Antibody variants against a Methanobrevibacter phage-related protein

The target is a phage-related protein from Methanobrevibacter: MSNNYLPKKLEIKYSHQIDGTKSIKLLNGTLLVNNPNPELIDINQIDEEKWIEFWDAVEKIGLWDLEEVYESCTLDGGFTWKIEIEYGNREINSYGANMEPKIIMGDKVYSVLEELYKSIEELISLD

The starting antibody Fv, with VH and VL each numbered sequentially: VH: QVQLVQSGAEVKKPGSSVKVSCKASGGSLGAYVVNWVRQAPGQGLEWMGGIVLIFDLINYAQKFQGRVTITADKSTSTAYMELSSLRSEDTAVYYCARRSIIISPPHPRKEVWGQGTTVTVSS VL: QSVLTQPPSASGTPGQRVTISCSGSSSIMDSSDINWYQQLPGTAPKLLIYDNNKRASGVPDRFSGSKSGTSASLAISGLQSEDEADYYCAATNGNTLKEVFGGGIKLTVL

Folding the sequences together gives this model.
Amino acid sequence: MSNNYLPKKLEIKYSHQIDGTKSIKLLNGTLLVNNPNPELIDINQIDEEKWIEFWDAVEKIGLWDLEEVYESCTLDGGFTWKIEIEYGNREINSYGANMEPKIIMGDKVYSVLEELYKSIEELISLD
Amino acid sequence: QVQLVQSGAEVKKPGSSVKVSCKASGGSLGAYVVNWVRQAPGQGLEWMGGIVLIFDLINYAQKFQGRVTITADKSTSTAYMELSSLRSEDTAVYYCARRSIIISPPHPRKEVWGQGTTVTVSS
Amino acid sequence: QSVLTQPPSASGTPGQRVTISCSGSSSIMDSSDINWYQQLPGTAPKLLIYDNNKRASGVPDRFSGSKSGTSASLAISGLQSEDEADYYCAATNGNTLKEVFGGGIKLTVL
């Protein structure tokens, strides 16, 4: 089966001290999703067009160029996150604690992690 | 490591147009500014314009407004700069540069320049 | 004519500290961050300092930048012969990402 639009590895996790955990993980053809309720999605239920739109979004937000580690020395409150993806010849392993990649343009602040989660929601939407 | 590879040198007649390409090898254009900067012989650097794909933002220096067109193709990771109505004063080396707009503490912001494209405008 | 003003040249001897200046109108300087570039003969420019005072990757700590009022400065301590180059300041508007370069300054190491 020629499924070059499917990832070999996909794991994204975001844990906030107060807001709890969101995650998505590909395991044996199934997406294990917590957002916020657990859900199992057969990877073949997501059509090729949605996968391609997801990969275009991932490219546009600059995900493949993130650094490996994002950490802050602060001890107040917190969040952690992890991104592990293998797709075609692209690979990323990135994690952080109390620090995240951002884009700031004027007074607009664009969170790379937030945009990634919006793209995941679109990917798994059955609209 | 990402590299920006620009198209080859060009010799053009006055009144014609030139289109210079800038391909990001080993990287992407998404969350970056791609700037176009030229340098006439013996002169300083001159910003021509830039494109930010994630915001669909294109800006040009006032001097070049109306003569320059900057575009990009995400699928090939290639940016283009086209300069029309060429004059002898447009003889210069044309550079593209890719600057990350991602703030990644504690990591430094990244910027990469192409090798330059020599455009000669003569009769 | 550049909207960012740099002196046309500067010189120093090995081991000295030199300061290279860049000035502009308040409207440009208040809305912009200042970058500094080194250009060796026959090569593309190299980013040294971004966002007024932050060193780019691989840039020795003897290079430093600052901005105050309508002026920005690049300081080079422990001057070395390989520092002989052209240096440009550039102002990048934080909202539009429009950019303007200064006229450049040739640094000679004697």

All structures and binding outcomes described here come from prediction, and none has been measured.

The first candidate, VH D56G, is predicted to bind far worse than the starting design, which serves as the reference. VH Asp56 has no consistent contact with the target, yet with glycine there the complex cannot be placed reliably. The contacts do not explain the loss, although glycine may loosen the CDR-H2 loop.

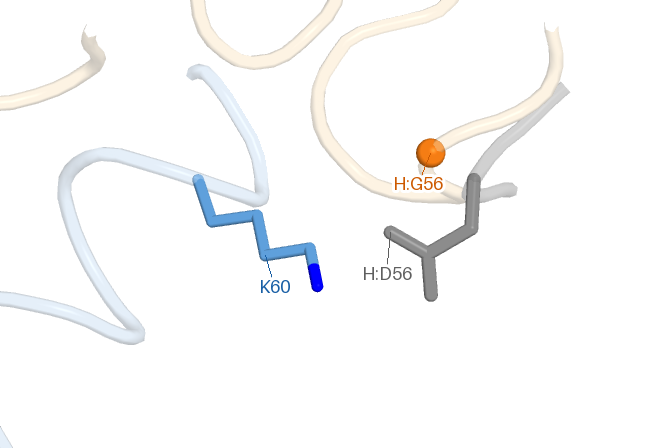
VH D56G laid onto the reference pose near target Lys60, with the old side chain gray, the new residue orange and the target's residues blue. The close-ups each come from a single predicted structure, whose polar contacts are dashed; some don't hold up in repeat predictions, and the text doesn't count them.

VH I54E, in the same loop, also ranks far worse. VH Ile54 rests against target Lys60, while the glutamate variant finds no dependable binding position. A nearby lysine does not guarantee a salt bridge: much of its side chain is hydrocarbon, and this spot probably suits a nonpolar partner.

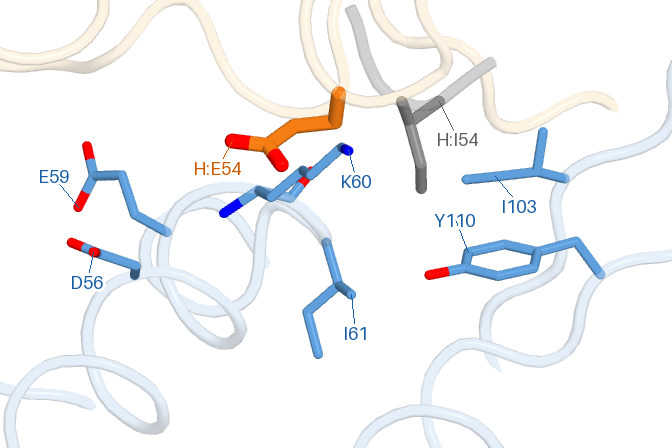
VH I54E laid onto the reference pose, with target Asp56, Glu59, Lys60, Ile61, Ile103 and Tyr110.

With VL G94K, predicted binding is essentially unchanged, and the reference keeps its glycine. Both residues make the same backbone hydrogen bond from CDR-L3 to target Gly106. That bond needs no side-chain atoms, which may be why so different a residue is tolerated.

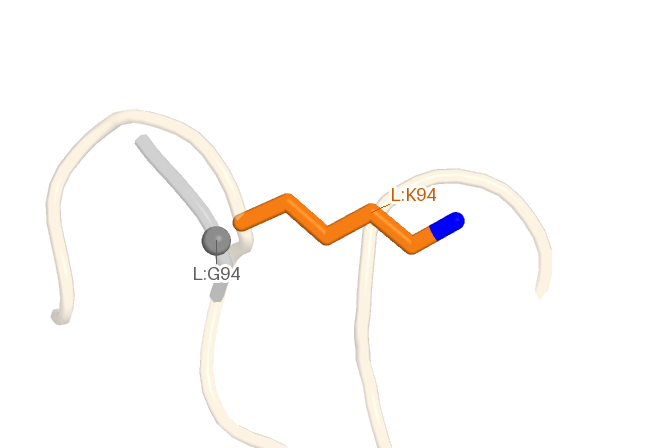
VL G94K, with no target residue near enough to be drawn.

VH Y32H is predicted to bind better and becomes the reference. In CDR-H1, VH Tyr32 lies against target Asp65 and hydrogen-bonds to it, and histidine does the same. The smaller ring may fit more comfortably beside the carboxylate, but the contacts alone do not account for the gain.

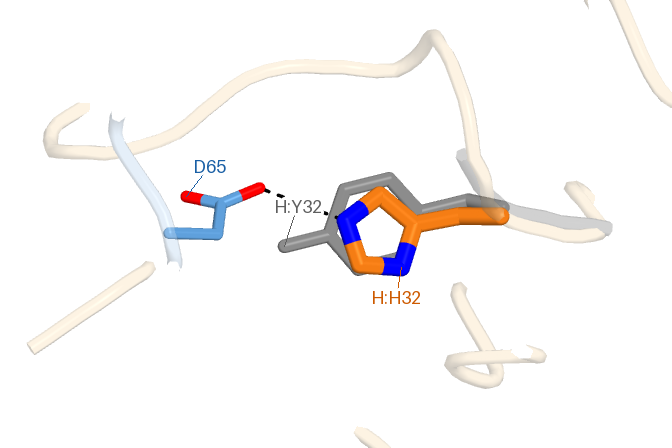
VH Y32H beside target Asp65.

The neighboring change VH A31L gives a predicted loss. VH Ala31 touches target Ile61 and Ile103 and forms a backbone hydrogen bond with target Lys60. Leucine reaches target Gly62, Ile103, Tyr110 and Val112 but gives up that bond. Although CDR-H2 picks up some contacts, CDR-H3 loses the hydrogen bonds from VH Ile101 to target Ile104 and from VH Ser104 to target Tyr70. The extra bulk seems to shift the antibody out of register.

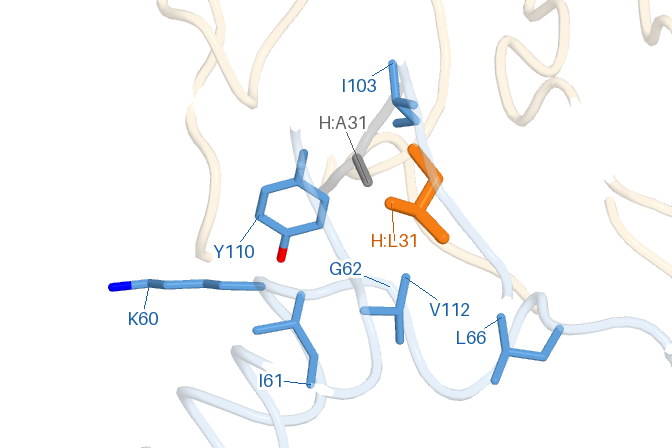
VH A31L among target Lys60, Ile61, Gly62, Ile103, Tyr110 and Val112.

VH H107K sharply reduces predicted binding. In CDR-H3, VH His107 leans on target Glu67 and hydrogen-bonds to the backbone of target Val69. Lysine trades these contacts for a salt bridge to Glu67, and contacts with target Met105 and Asp107 appear elsewhere. The ring's fit and its backbone bond are apparently worth more than the added charge pair.

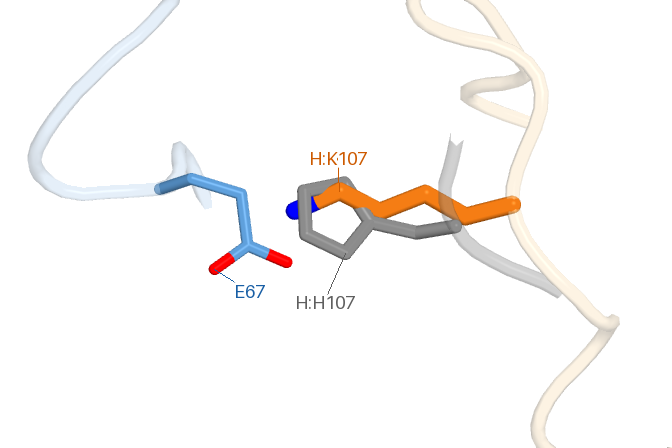
VH H107K near target Glu67, with the reference antibody laid onto the new pose.

The candidate carrying VH S104D ranks far worse. VH Ser104 sits against target Tyr70 and hydrogen-bonds to it, whereas aspartate yields no trustworthy complex. A carboxylate cannot donate a hydrogen bond as the hydroxyl can, and nearby target Glu67 and Glu100 may repel it.

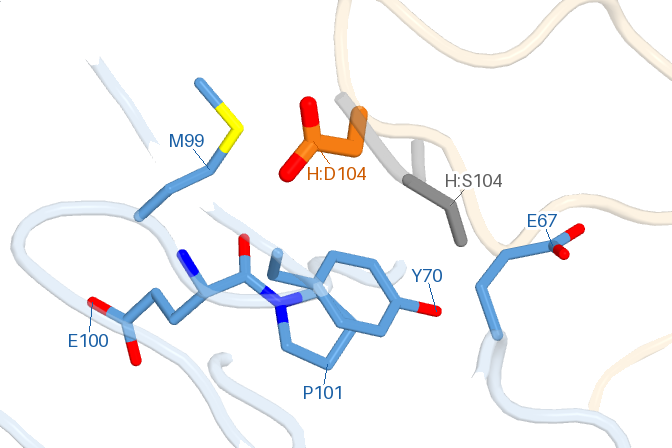
VH S104D with target Glu67, Tyr70, Met99, Glu100 and Pro101.

VH K110F is predicted to be very harmful. VH Lys110 forms a salt bridge from CDR-H3 to target Glu67, and with phenylalanine the antibody's placement becomes uncertain. The likely cost is that an acidic target residue is left without its positive partner.

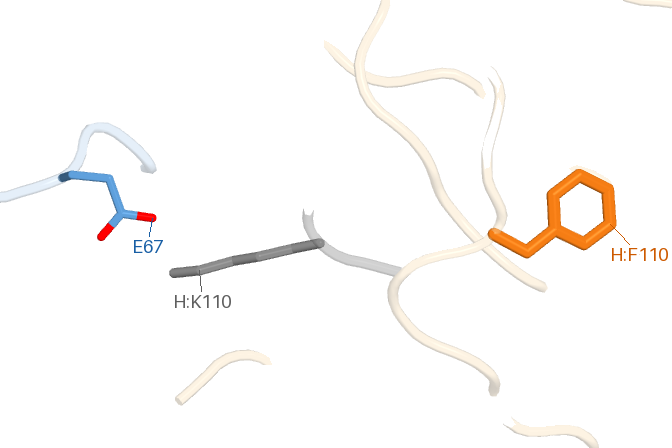
VH K110F laid onto the reference pose beside target Glu67.

VH P105A brings a large predicted loss. VH Pro105 nestles against target Met99, but no convincing arrangement emerges for alanine. Proline offers a nonpolar ring and also restricts the backbone, so the change may cost both a contact and the shape of CDR-H3.

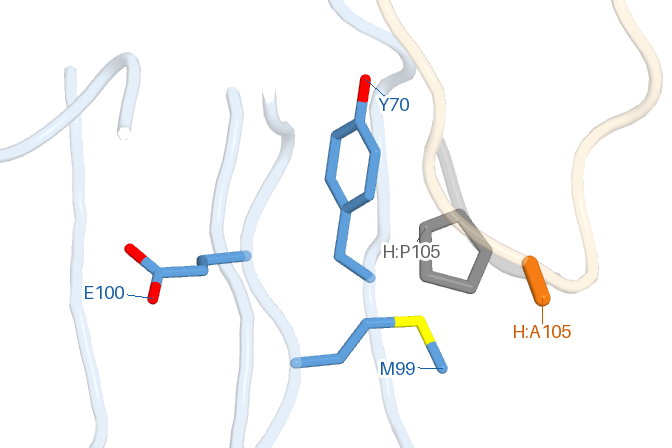
VH P105A with target Tyr70, Met99 and Glu100.

Back in CDR-H1, VH G30E is predicted to bind far worse. VH Gly30 only grazes target Glu59 and Lys60, and the glutamate variant has no well-defined binding mode. There may be little room for a side chain, particularly an acidic one near Glu59, or the loop may need a backbone conformation that favors glycine.

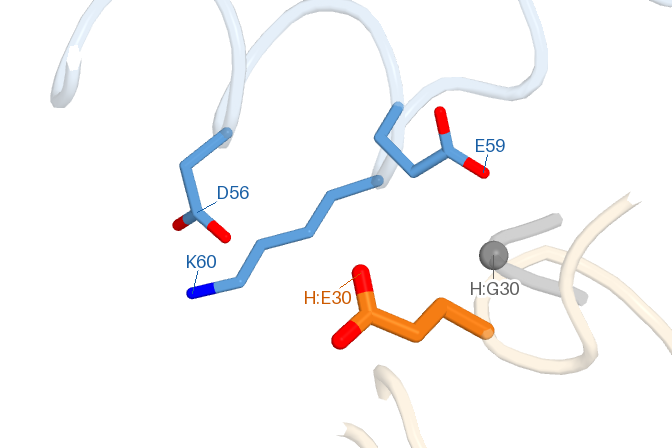
VH G30E near target Asp56, Glu59 and Lys60.

VH I54F improves predicted binding and joins VH His32 in the reference. Where isoleucine meets target Lys60, phenylalanine spreads across target Ile61, Ile103, Tyr110 and Glu115. The backbone of VH Leu29 also gains a hydrogen bond to target Glu59, and VH Lys74 comes against target Lys60. Together with the glutamate result, this suggests that the position rewards a broad nonpolar surface.

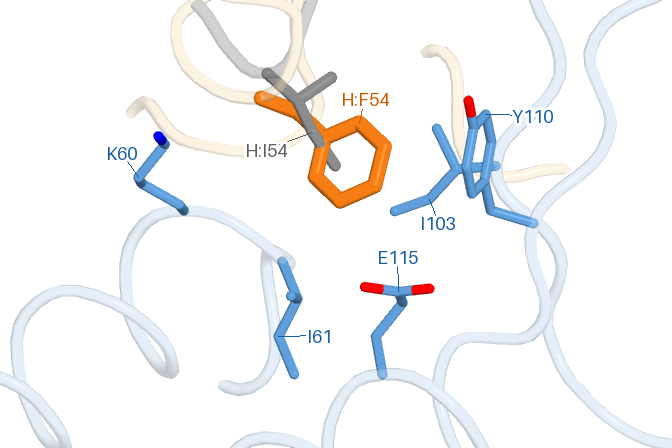
VH I54F among target Lys60, Ile61, Ile103, Tyr110 and Glu115.

VH S104R ranks worse than this reference. Arginine forms a salt bridge with target Glu67, bonds to the backbone of target Val69 and lies along target Tyr70 and Met99. However, serine's hydrogen bond to Tyr70 is gone, and among other rearrangements CDR-H1 loses contacts with target Glu59 and Asp65. Since replacements of either charge fare poorly, a small hydroxyl group appears to be the better fit.

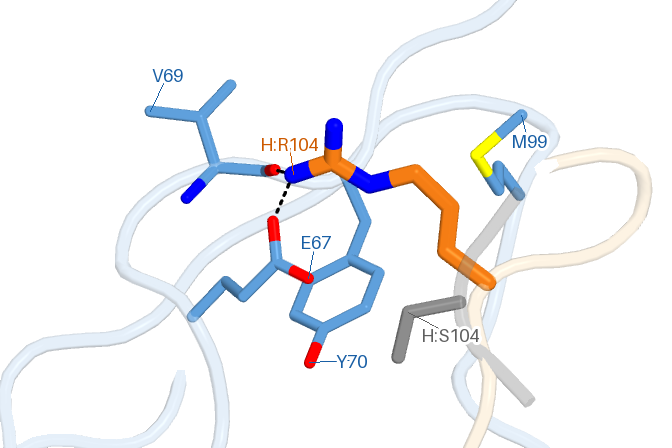
VH S104R with target Glu67, Val69, Tyr70 and Met99.

VH S28D is predicted to be harmful. In CDR-H1, VH Ser28 touches target Glu59 and Trp64 and hydrogen-bonds to target Asp65 through both side chain and backbone. Aspartate bonds to the Trp64 backbone instead and brings its negative charge close to Glu59, while VH Ser104 loses its bond to target Tyr70. Repulsion and the missing bonds to Asp65 plausibly explain the result.

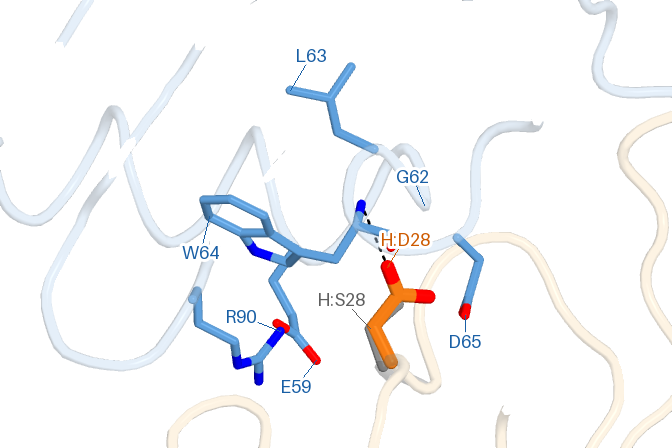
VH S28D with target Glu59, Gly62, Trp64, Asp65 and Arg90.

VH A31L, now made alongside VH Phe54, ranks far worse. Leucine contacts target Ile61, Gly62, Ile103 and Val112, but again forfeits alanine's backbone bond to target Lys60. The backbone bond between VH Ile101 and target Ile104 also disappears again. Seeing this in both backgrounds supports the idea that leucine is too bulky to let the main chains meet.

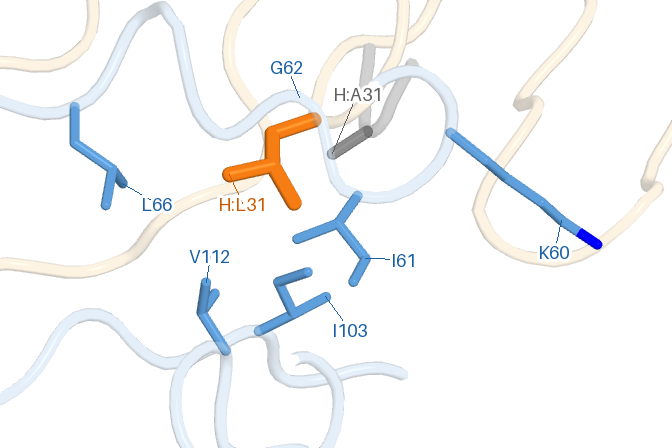
VH A31L among target Lys60, Ile61, Gly62, Leu66, Ile103 and Val112.

VH F55W gives a predicted gain and is carried into the reference. In CDR-H2, VH Phe55 covers target Ile103, Met105 and Tyr110. Tryptophan keeps these contacts, extends to target Lys60 and hydrogen-bonds to its backbone. VH Phe54 now lies against target Glu59 and Lys60, and VH Ile101 reaches target Met105, though the CDR-H1 backbone loses bonds to target Glu59, Asp65 and Arg90. The larger indole ring, with an NH donor that phenylalanine lacks, seems to outweigh those losses.

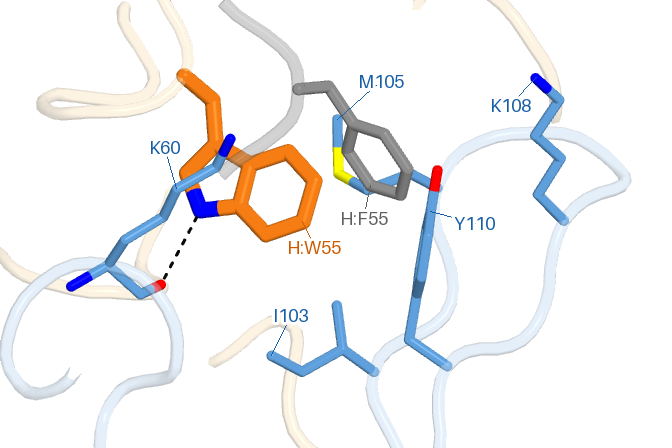
VH F55W with target Lys60, Ile103, Met105, Lys108 and Tyr110.

With VH I101L, predicted binding is reduced. Both isomers touch target Met105 and make the backbone bond to target Ile104, but leucine loses isoleucine's contact with target Ile103. Renewed contacts from VH Ala31 to target Lys60, Ile61 and Ile103 do not make up the difference. Isoleucine's branch close to the backbone probably fits this strand better.

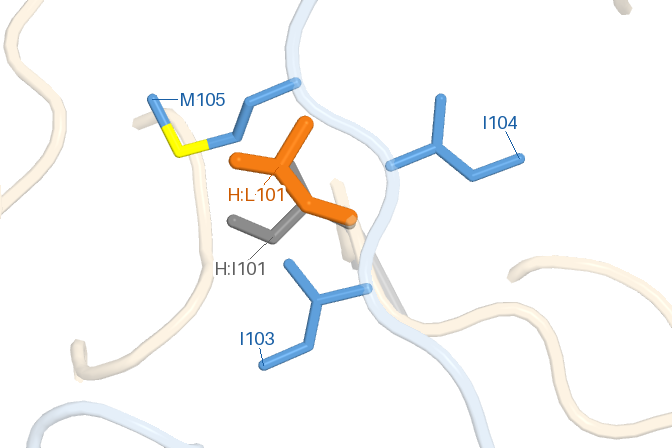
VH I101L beside target Ile103, Ile104 and Met105.

The best design overall carries VH Y32H, I54F and F55W: VH: QVQLVQSGAEVKKPGSSVKVSCKASGGSLGAHVVNWVRQAPGQGLEWMGGIVLFWDLINYAQKFQGRVTITADKSTSTAYMELSSLRSEDTAVYYCARRSIIISPPHPRKEVWGQGTTVTVSS VL: QSVLTQPPSASGTPGQRVTISCSGSSSIMDSSDINWYQQLPGTAPKLLIYDNNKRASGVPDRFSGSKSGTSASLAISGLQSEDEADYYCAATNGNTLKEVFGGGIKLTVL

It ranks far better than the starting design, and its interface is predicted with moderate confidence.

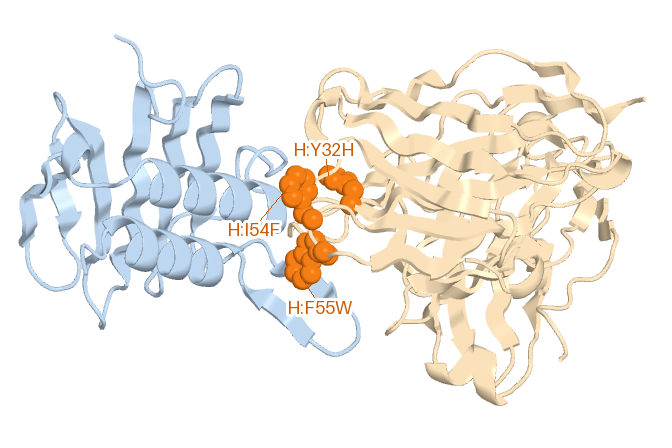
The whole final complex, with the target pale blue, the antibody pale orange and the side chains changed by VH Y32H, I54F and F55W as orange spheres.

Against this target, the predictions favor nonpolar cover for the strand bearing target Ile103 and Met105 and for the adjacent helix around target Lys60. Aromatic VH Phe54 and Trp55 supply it, together with the branched VH Ile101. Backbone hydrogen bonds from VH Ile101 and Ile103 hold CDR-H3 along that strand, while VL Leu97 adds cover at target Met105. At the acidic loop of the target, the predictions favor closely fitted polar partners: VH Ser28 and His32 for target Asp65, and VH His107 and Lys110 for target Glu67. Nearby, they favor the small hydroxyl of VH Ser104 at target Tyr70 and the ring of VH Pro105 at target Met99.

They disfavor acidic residues at VH positions 28, 30, 54 and 104, extra bulk at VH Ala31, and glycine in place of VH Asp56. They also disfavor trading the existing hydrogen bonds of VH Ser104 or His107 for a new salt bridge.